A valine in a loop of the target, a GCN5 family acetyltransferase from the Burkholderia cepacia complex, lay against both CDR1 and CDR2 of the nanobody (VHH) with which this work began. All structures and changes in binding described here were computational predictions, with no laboratory measurement behind them.

Target sequence: MHFRSAVVSDLASIEELLRINGLPTEGVAEHMTNFVVAEELSAVVGCGGIEYYDNFALIRSVAVAEHARGSGLGKSIVSHLLTACRAHAVQSVCLLTTTAEEYFAGLGFVRVARHEVPPSLLASSQFQGVCPGSATAMLMAL

Starting nanobody: QVQLVESGGGLVQAGGSLRLSCAASGSTSNIIFMGWYRQAPGKQRELVAAILSSGRINYADSVKGRFTLSRDNAKNTVYLQMNSLKPEDTAVYYCNVLRGRSYWGQGTQVTVSS

Structure prediction before any mutation:
Amino acid sequence: MHFRSAVVSDLASIEELLRINGLPTEGVAEHMTNFVVAEELSAVVGCGGIEYYDNFALIRSVAVAEHARGSGLGKSIVSHLLTACRAHAVQSVCLLTTTAEEYFAGLGFVRVARHEVPPSLLASSQFQGVCPGSATAMLMAL
Amino acid sequence: QVQLVESGGGLVQAGGSLRLSCAASGSTSNIIFMGWYRQAPGKQRELVAAILSSGRINYADSVKGRFTLSRDNAKNTVYLQMNSLKPEDTAVYYCNVLRGRSYWGQGTQVTVSS
Repeated sequence: MHFRSAVVSDLASIEELLRINGLPTEGVAEHMTNFVVAEELSAVVGCGGIEYYDNFALIRSVAVAEHARGSGLGKSIVSHLLTACRAHAVQSVCLLTTTAEEYFAGLGFVRVARHEVPPSLLASSQFQGVCPGSATAMLMAL
Repeated sequence: QVQLVESGGGLVQAGGSLRLSCAASGSTSNIIFMGWYRQAPGKQRELVAAILSSGRINYADSVKGRFTLSRDNAKNTVYLQMNSLKPEDTAVYYCNVLRGRSYWGQGTQVTVSS
């Protein structure tokens, strides 16, 4: 398993992986330089991305191919993304999740109401209707 | 800006107790949450406990049942009562206030001897 920064030629693979996982693809191309991919035998089997807004980062689009699930790959992707956030000296990280609230709470994320989300993050399409309204917003101070 | 005044750290034997205090002053409107993080040598900073403006409190699993976070709303002050301390609780504890920016205290050392 090899982790690397995404390159332009990865866009189609990332978008397909997101579609198969029922995740939105809007904004992926725009933020492509802040995506990471997990590679197995030269195939993209996982991805995740970051959007940066002032002192905040939004983690988005964490997906793992079905055959690679259950091996902790999603956790490894999130770990790589958090390392990148720390290297960029952002002051906190936000995400939206429908299914992994307990996992992120264990990493130090705090559930917040949508109206408690820092305003600069509202520029993201993820908060403008792309992610479902039922998704839980979570925030972690770095 | 926000100013944070921390107190309460120190050296204690395992099984003992300490109480940390953090008062926020300055531009304290629109606080998202307030609480404590800690960092042990060679480790990344981790959440200990945080209280949201709503009063809801999140605890790290490793401290649930032993640590209690409370807030004096009138003073924007949080208190962390740390009971049944273990050597694994040894760290620098940082008060944190999150609003538009993240504000950190200077850190206070908590050392739990076995």

Residues were numbered sequentially along each chain, without an antibody numbering scheme. At the start, that valine, target Val110, met the binder's Phe33, Leu52 and Asn58. CDR2 also reached target Arg111 and Glu116, while CDR3 lay along target Gln91, Ser92 and Leu139. Each round mutated the running best and was compared with it.

Round 1 introduced G100V in CDR3, where the glycine had only grazed target Phe56. The variant ranked far better and became the running best. Val100 rested against target Asn55, although binder Ile32 lost touch with target Pro118 and binder Tyr37 with target Ala141. Replacing a flexible glycine may have steadied the loop while giving it more surface to set against the target.

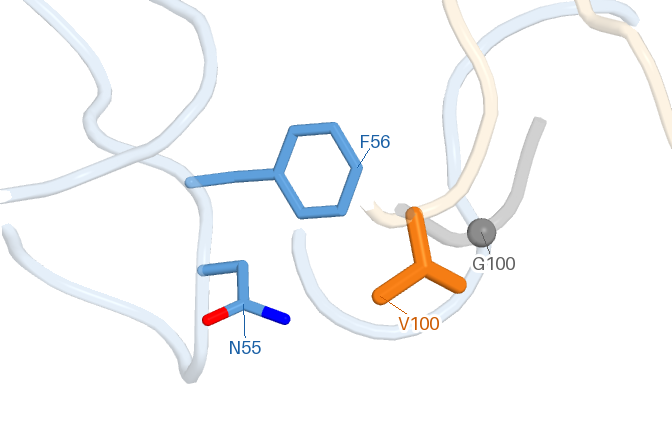
G100V beside target Asn55 and Phe56, with the old side chain in gray, the new one in orange and target residues in blue. Each close-up shows one of several predicted models, with close polar atoms joined by dashes; some don't hold up in repeat predictions, and the text doesn't count them.

Round 2 combined R99I/S102F in CDR3. Arg99 had brushed target Phe56, and Ser102 had lain against target Gln91, hydrogen bonding to it through the binder's backbone. This pair ranked far worse, and no reliable complex was predicted. Two polar side chains had become hydrophobic beside a partly polar patch, but their separate effects were unknown.

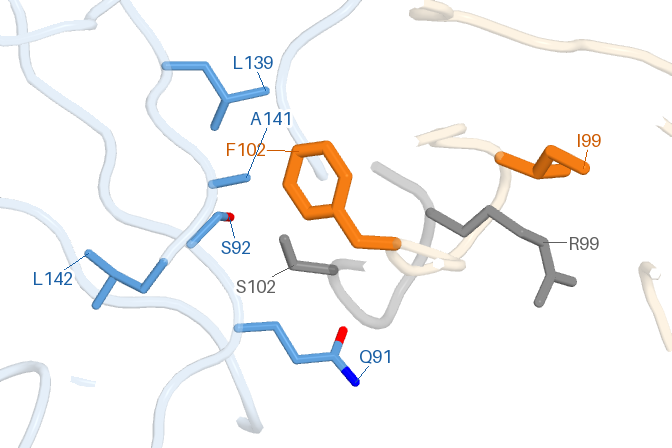
R99I/S102F with target Gln91, Ser92, Leu139, Ala141 and Leu142.

In round 3, S54H/S102Q replaced CDR2 Ser54, which hydrogen bonded to target Glu116, and Ser102, the partner of target Gln91. The design ranked far worse and had no dependable placement on the target. Both new residues could still form hydrogen bonds, so their greater size was a plausible problem, at either position or both.

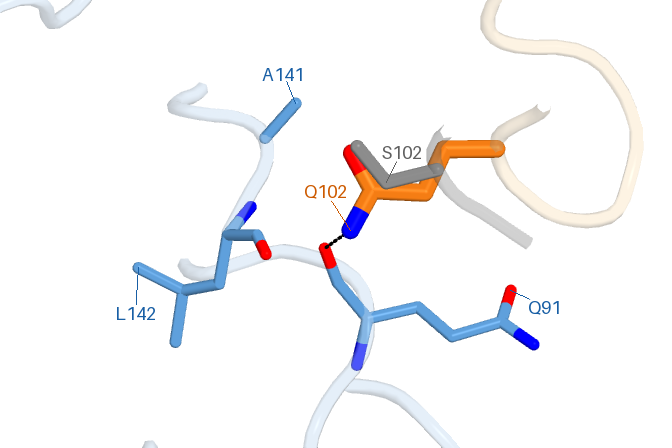
S102Q near target Gln91, Ala141 and Leu142.

Round 4 tested L98F at a CDR3 leucine that sat against target Ser92 and Ala141. It ranked far worse, leaving the binding geometry uncertain. Phenylalanine preserved the hydrophobic character, which suggested that its larger, rigid ring did not fit the space leucine occupied.

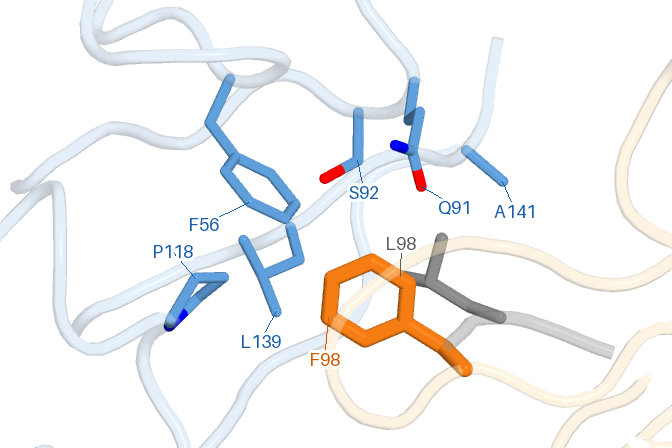
L98F among target Phe56, Gln91, Ser92, Pro118, Leu139 and Ala141.

S102N, in round 5, changed only the serine bonded to target Gln91. The variant ranked worse. Asn102 kept the backbone bond, added one to the backbone of Gln91 and reached target Ala141, while binder Ile32 regained target Pro118. However, binder Arg101 left Gln91, and binder Trp104 lost a hydrogen bond to the backbone of target Leu142. The larger residue appeared to have made its contacts at its neighbors' expense.

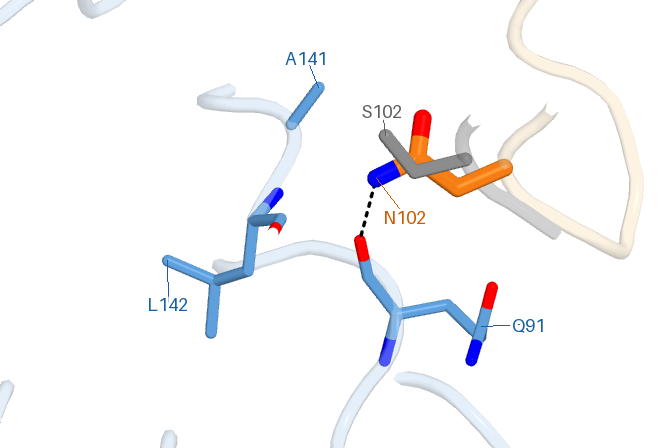
S102N alongside target Gln91, Ala141 and Leu142.

Round 6 made F33Y in CDR1, where the phenylalanine touched target Val110 and Ala141. The ranking was essentially unchanged, and the mutation was not kept. Tyr33 stayed against Val110 and hydrogen bonded to the backbone of Ala141, and binder Leu98 picked up target Leu139. The new bond may only have repaid the cost of drawing a hydroxyl group out of water.

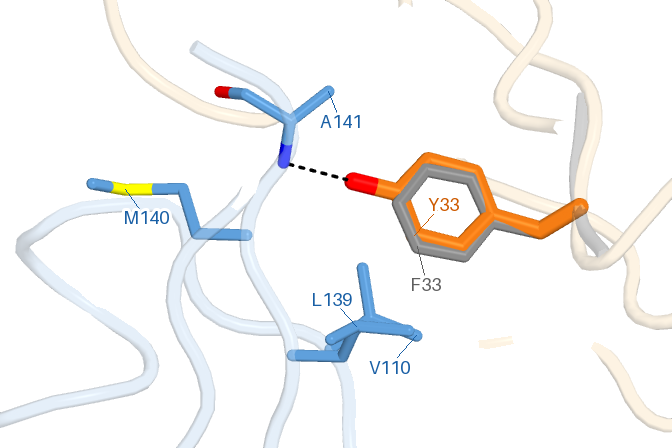
F33Y with target Val110, Leu139, Met140 and Ala141.

Round 7 applied S54Y to the CDR2 serine that hydrogen bonded to target Glu116. This design ranked far worse, with no trustworthy complex. Tyrosine holds its hydroxyl much farther from the backbone, so it probably could not reproduce the short bond or fit the same space. Crowding at this position could also have contributed in round 3.

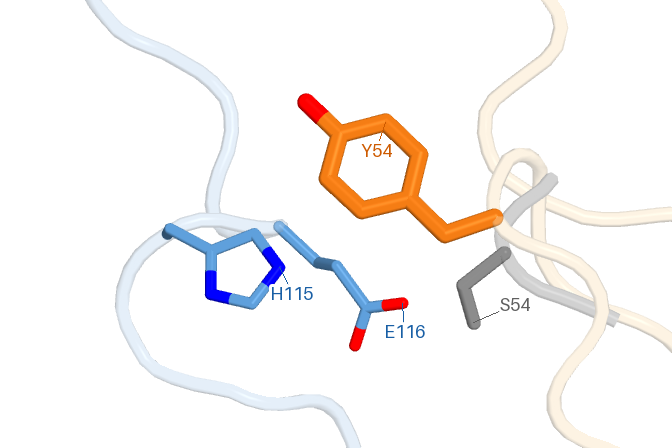
S54Y beside target His115 and Glu116.

For round 8, the mutations were F33M/N58L. Phe33 had contacted target Val110 and Ala141, while CDR2 Asn58 had contacted Val110 and hydrogen bonded to the backbone of target Arg111. Together they ranked far worse, and the nanobody could not be placed with confidence. Leucine cannot make that side-chain bond and methionine lacks the flat ring, so either loss might have been responsible.

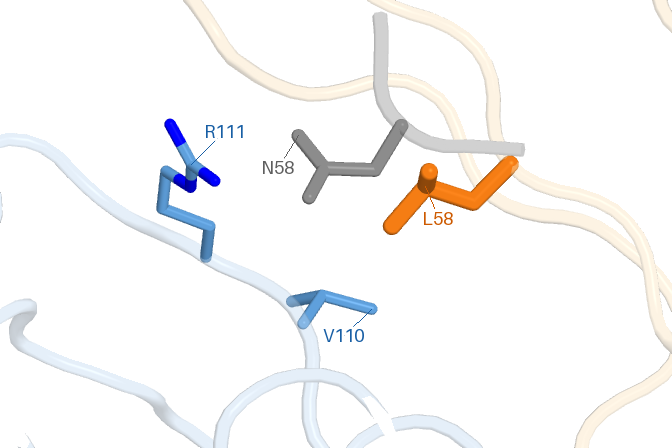
N58L next to target Val110 and Arg111.

Round 9 paired S53A/V100S. In the running best, CDR2 Ser53 made no consistent contact with the target, and Val100 leaned on target Asn55. The pair ranked better, and both mutations were carried forward. Ala53 likewise had no lasting contact, whereas Ser100 hydrogen bonded to Asn55 through its own backbone. A small polar residue may have suited this loop, and the gain in round 1 seemed not to depend on hydrophobicity. An indirect contribution from Ala53 could not be excluded.

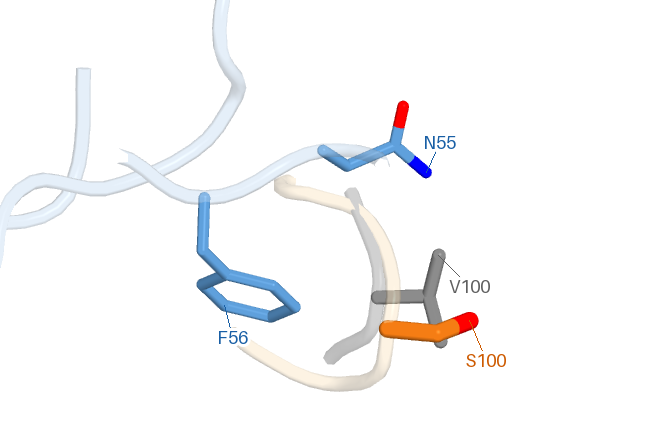
V100S beside target Asn55 and Phe56.

Round 10 brought L98F into the new running best, where Leu98 contacted target Ser92. The variant ranked far worse and yielded no credible binding geometry. The changes at binder positions 53 and 100 had apparently made no room for the ring.

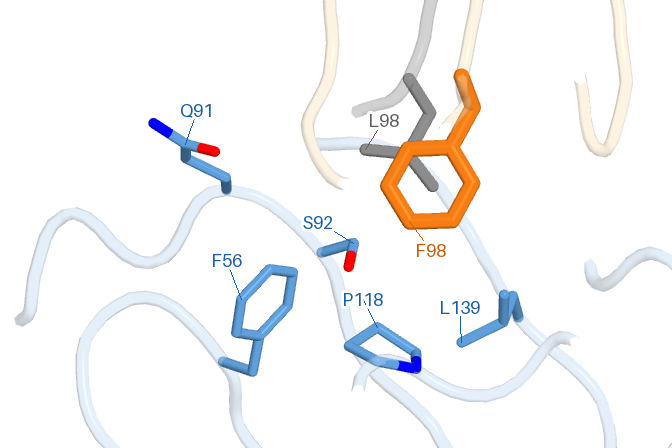
L98F surrounded by target Phe56, Gln91, Ser92, Pro118 and Leu139.

In round 11, I32E replaced the CDR1 isoleucine resting on target Pro118. It ranked far worse, without a reliably predicted complex. A carboxylate is a poor partner for the nonpolar proline ring, and nearby target Glu116 may also have repelled it.

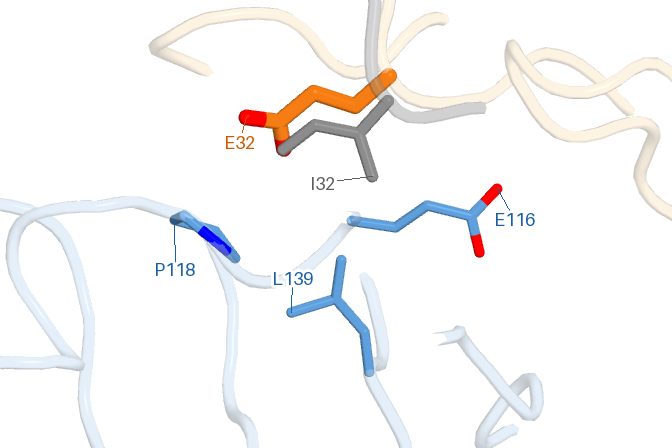
I32E near target Glu116, Pro118 and Leu139.

Round 12 combined F33Y/S100D, changing the ring against target Val110 and Ala141 and the serine whose backbone bonded to target Asn55. The combination ranked far worse. Asp100 kept that bond, and Tyr33 again touched Val110 and bonded to the Ala141 backbone. Binder Leu98 gained target Leu139, while binder Leu52 lost target Val112. These small changes did not explain the size of the drop. Because F33Y alone had been neutral in an earlier design, the new negative charge was the likelier cause, though it was never isolated.

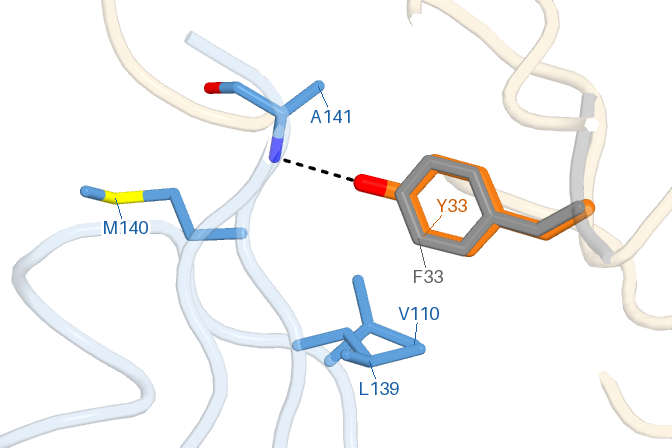
F33Y shown with target Val110, Leu139, Met140 and Ala141.

Round 13 introduced I32K/R101Q, at the isoleucine on target Pro118 and the CDR3 arginine lying against target Gln91. This variant ranked far worse, and its position on the target was unresolved. Together with round 11, this was consistent with binder position 32 needing a nonpolar side chain rather than a charge of either sign, although losing Arg101 may also have mattered.

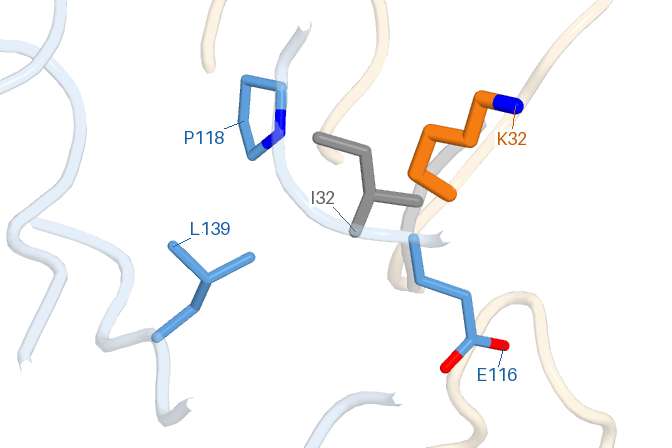
I32K, laid onto the earlier design's pose, with target Glu116, Pro118 and Leu139.

L98S, in round 14, shortened the leucine that met target Ser92. The design ranked far worse and gave no convincing complex. Serine probably left unfilled the space between Ser92 and the nonpolar target residues Leu139 and Ala141. With both a larger and a smaller residue disfavored, leucine seemed closely matched to the site.

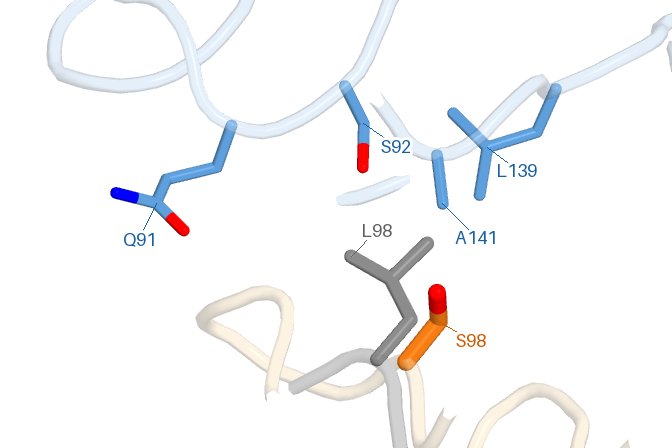
L98S amid target Gln91, Ser92, Leu139 and Ala141.

Round 15 made N96I at the base of CDR3, where the asparagine had scarcely reached target Ala141. The variant ranked better and became the running best. Ile96 settled against Ala141, which binder Phe33 no longer touched. Binder Tyr37 gained contact with target Gly108, and binder Ser102 formed further hydrogen bonds to target Gln91, including its backbone. A branched hydrocarbon probably covered the alanine's methyl group better than an amide had, and may have helped seat the neighboring residues.

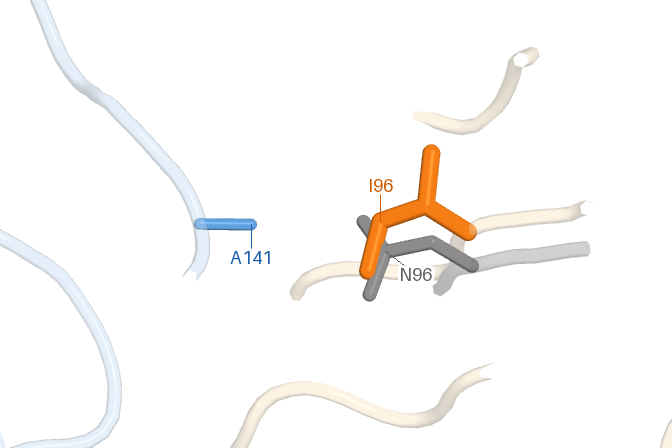
N96I beside target Ala141.

Round 16 joined L98F/S102N, altering the contact with target Ser92 and the hydrogen bonds around target Gln91. The pair ranked far worse, and the nanobody shifted on the target. Phe98 met Leu139 instead of Ser92, while Asn102 bonded to Ser92 and the Gln91 backbone. Binder Ile32 moved from target Pro118 to Glu116, binder Tyr37 moved from target Gly108 to Ala141, and binder Gln44 bonded to target Arg86. Each mutation had been unfavorable alone, and their added bulk may have forced a poorer fit.

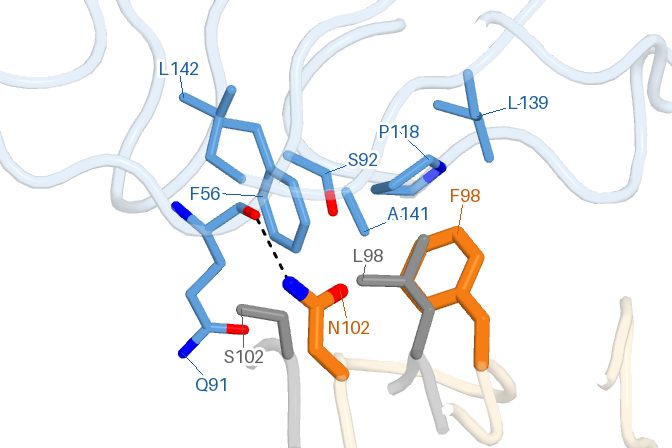
L98F/S102N with target Phe56, Gln91, Ser92, Pro118, Leu139, Ala141 and Leu142.

Round 17 tested L98F alone in the design carrying Ile96, with Leu98 still against target Ser92. It ranked far worse, and no well-defined complex emerged. The ring was thus disfavored in every background tried, pointing to a local limit on size or shape.

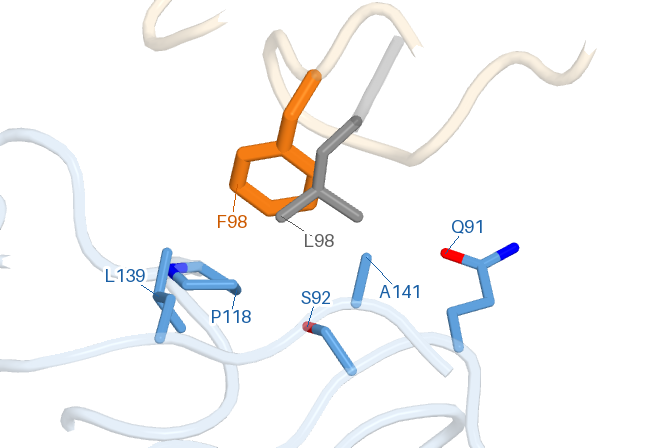
L98F among target Gln91, Ser92, Pro118, Leu139 and Ala141.

The best design overall came from round 15. It differed from the start by S53A/N96I/G100S, ranked far better than the starting nanobody and had a confidently predicted interface.

Final nanobody: QVQLVESGGGLVQAGGSLRLSCAASGSTSNIIFMGWYRQAPGKQRELVAAILASGRINYADSVKGRFTLSRDNAKNTVYLQMNSLKPEDTAVYYCIVLRSRSYWGQGTQVTVSS

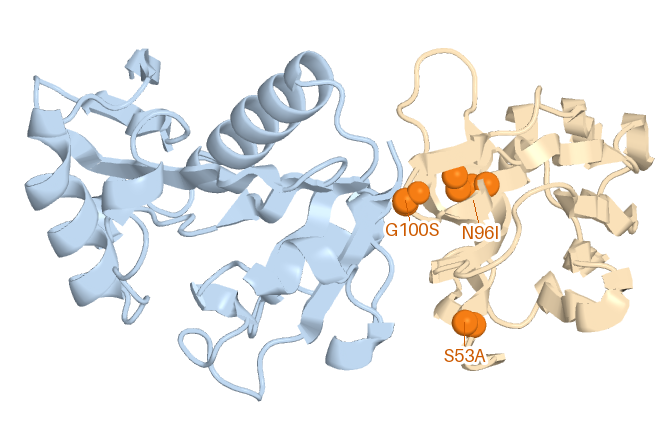
The final complex, with the target in pale blue, the binder in pale orange and side chains that differ from the start as orange spheres.

For this target, the predictions favored closely fitting nonpolar side chains surrounded by compact polar ones. On the binder, that meant isoleucine at 96 against target Ala141, leucine at 98 against target Ser92 and isoleucine at 32 against target Pro118. Either phenylalanine or tyrosine served at 33, over target Val110. Serine was favored at 102, bonding to target Gln91, and at 54, near target Glu116. Position 100, beside target Asn55, did best with a small, uncharged residue other than glycine.

The final model also relied on binder Asn58 and Arg56 bonding to the backbone of target Arg111, with Arg56 forming a salt bridge to target Glu116. Framework Tyr37 and Leu47 covered target Gly108, and Trp104 covered target Ala141 and Leu142, although none of these was varied alone. Binder Asp61 remained close to the like-charged target Glu102, an untested possible weakness.

The predictions argued against a ring or a small polar residue at binder position 98, enlargement of the serines at 54 and 102, and a charge at 32 or, less certainly, a negative charge at 100. An extra hydrogen bond did not by itself improve the ranking, particularly when neighboring contacts were lost.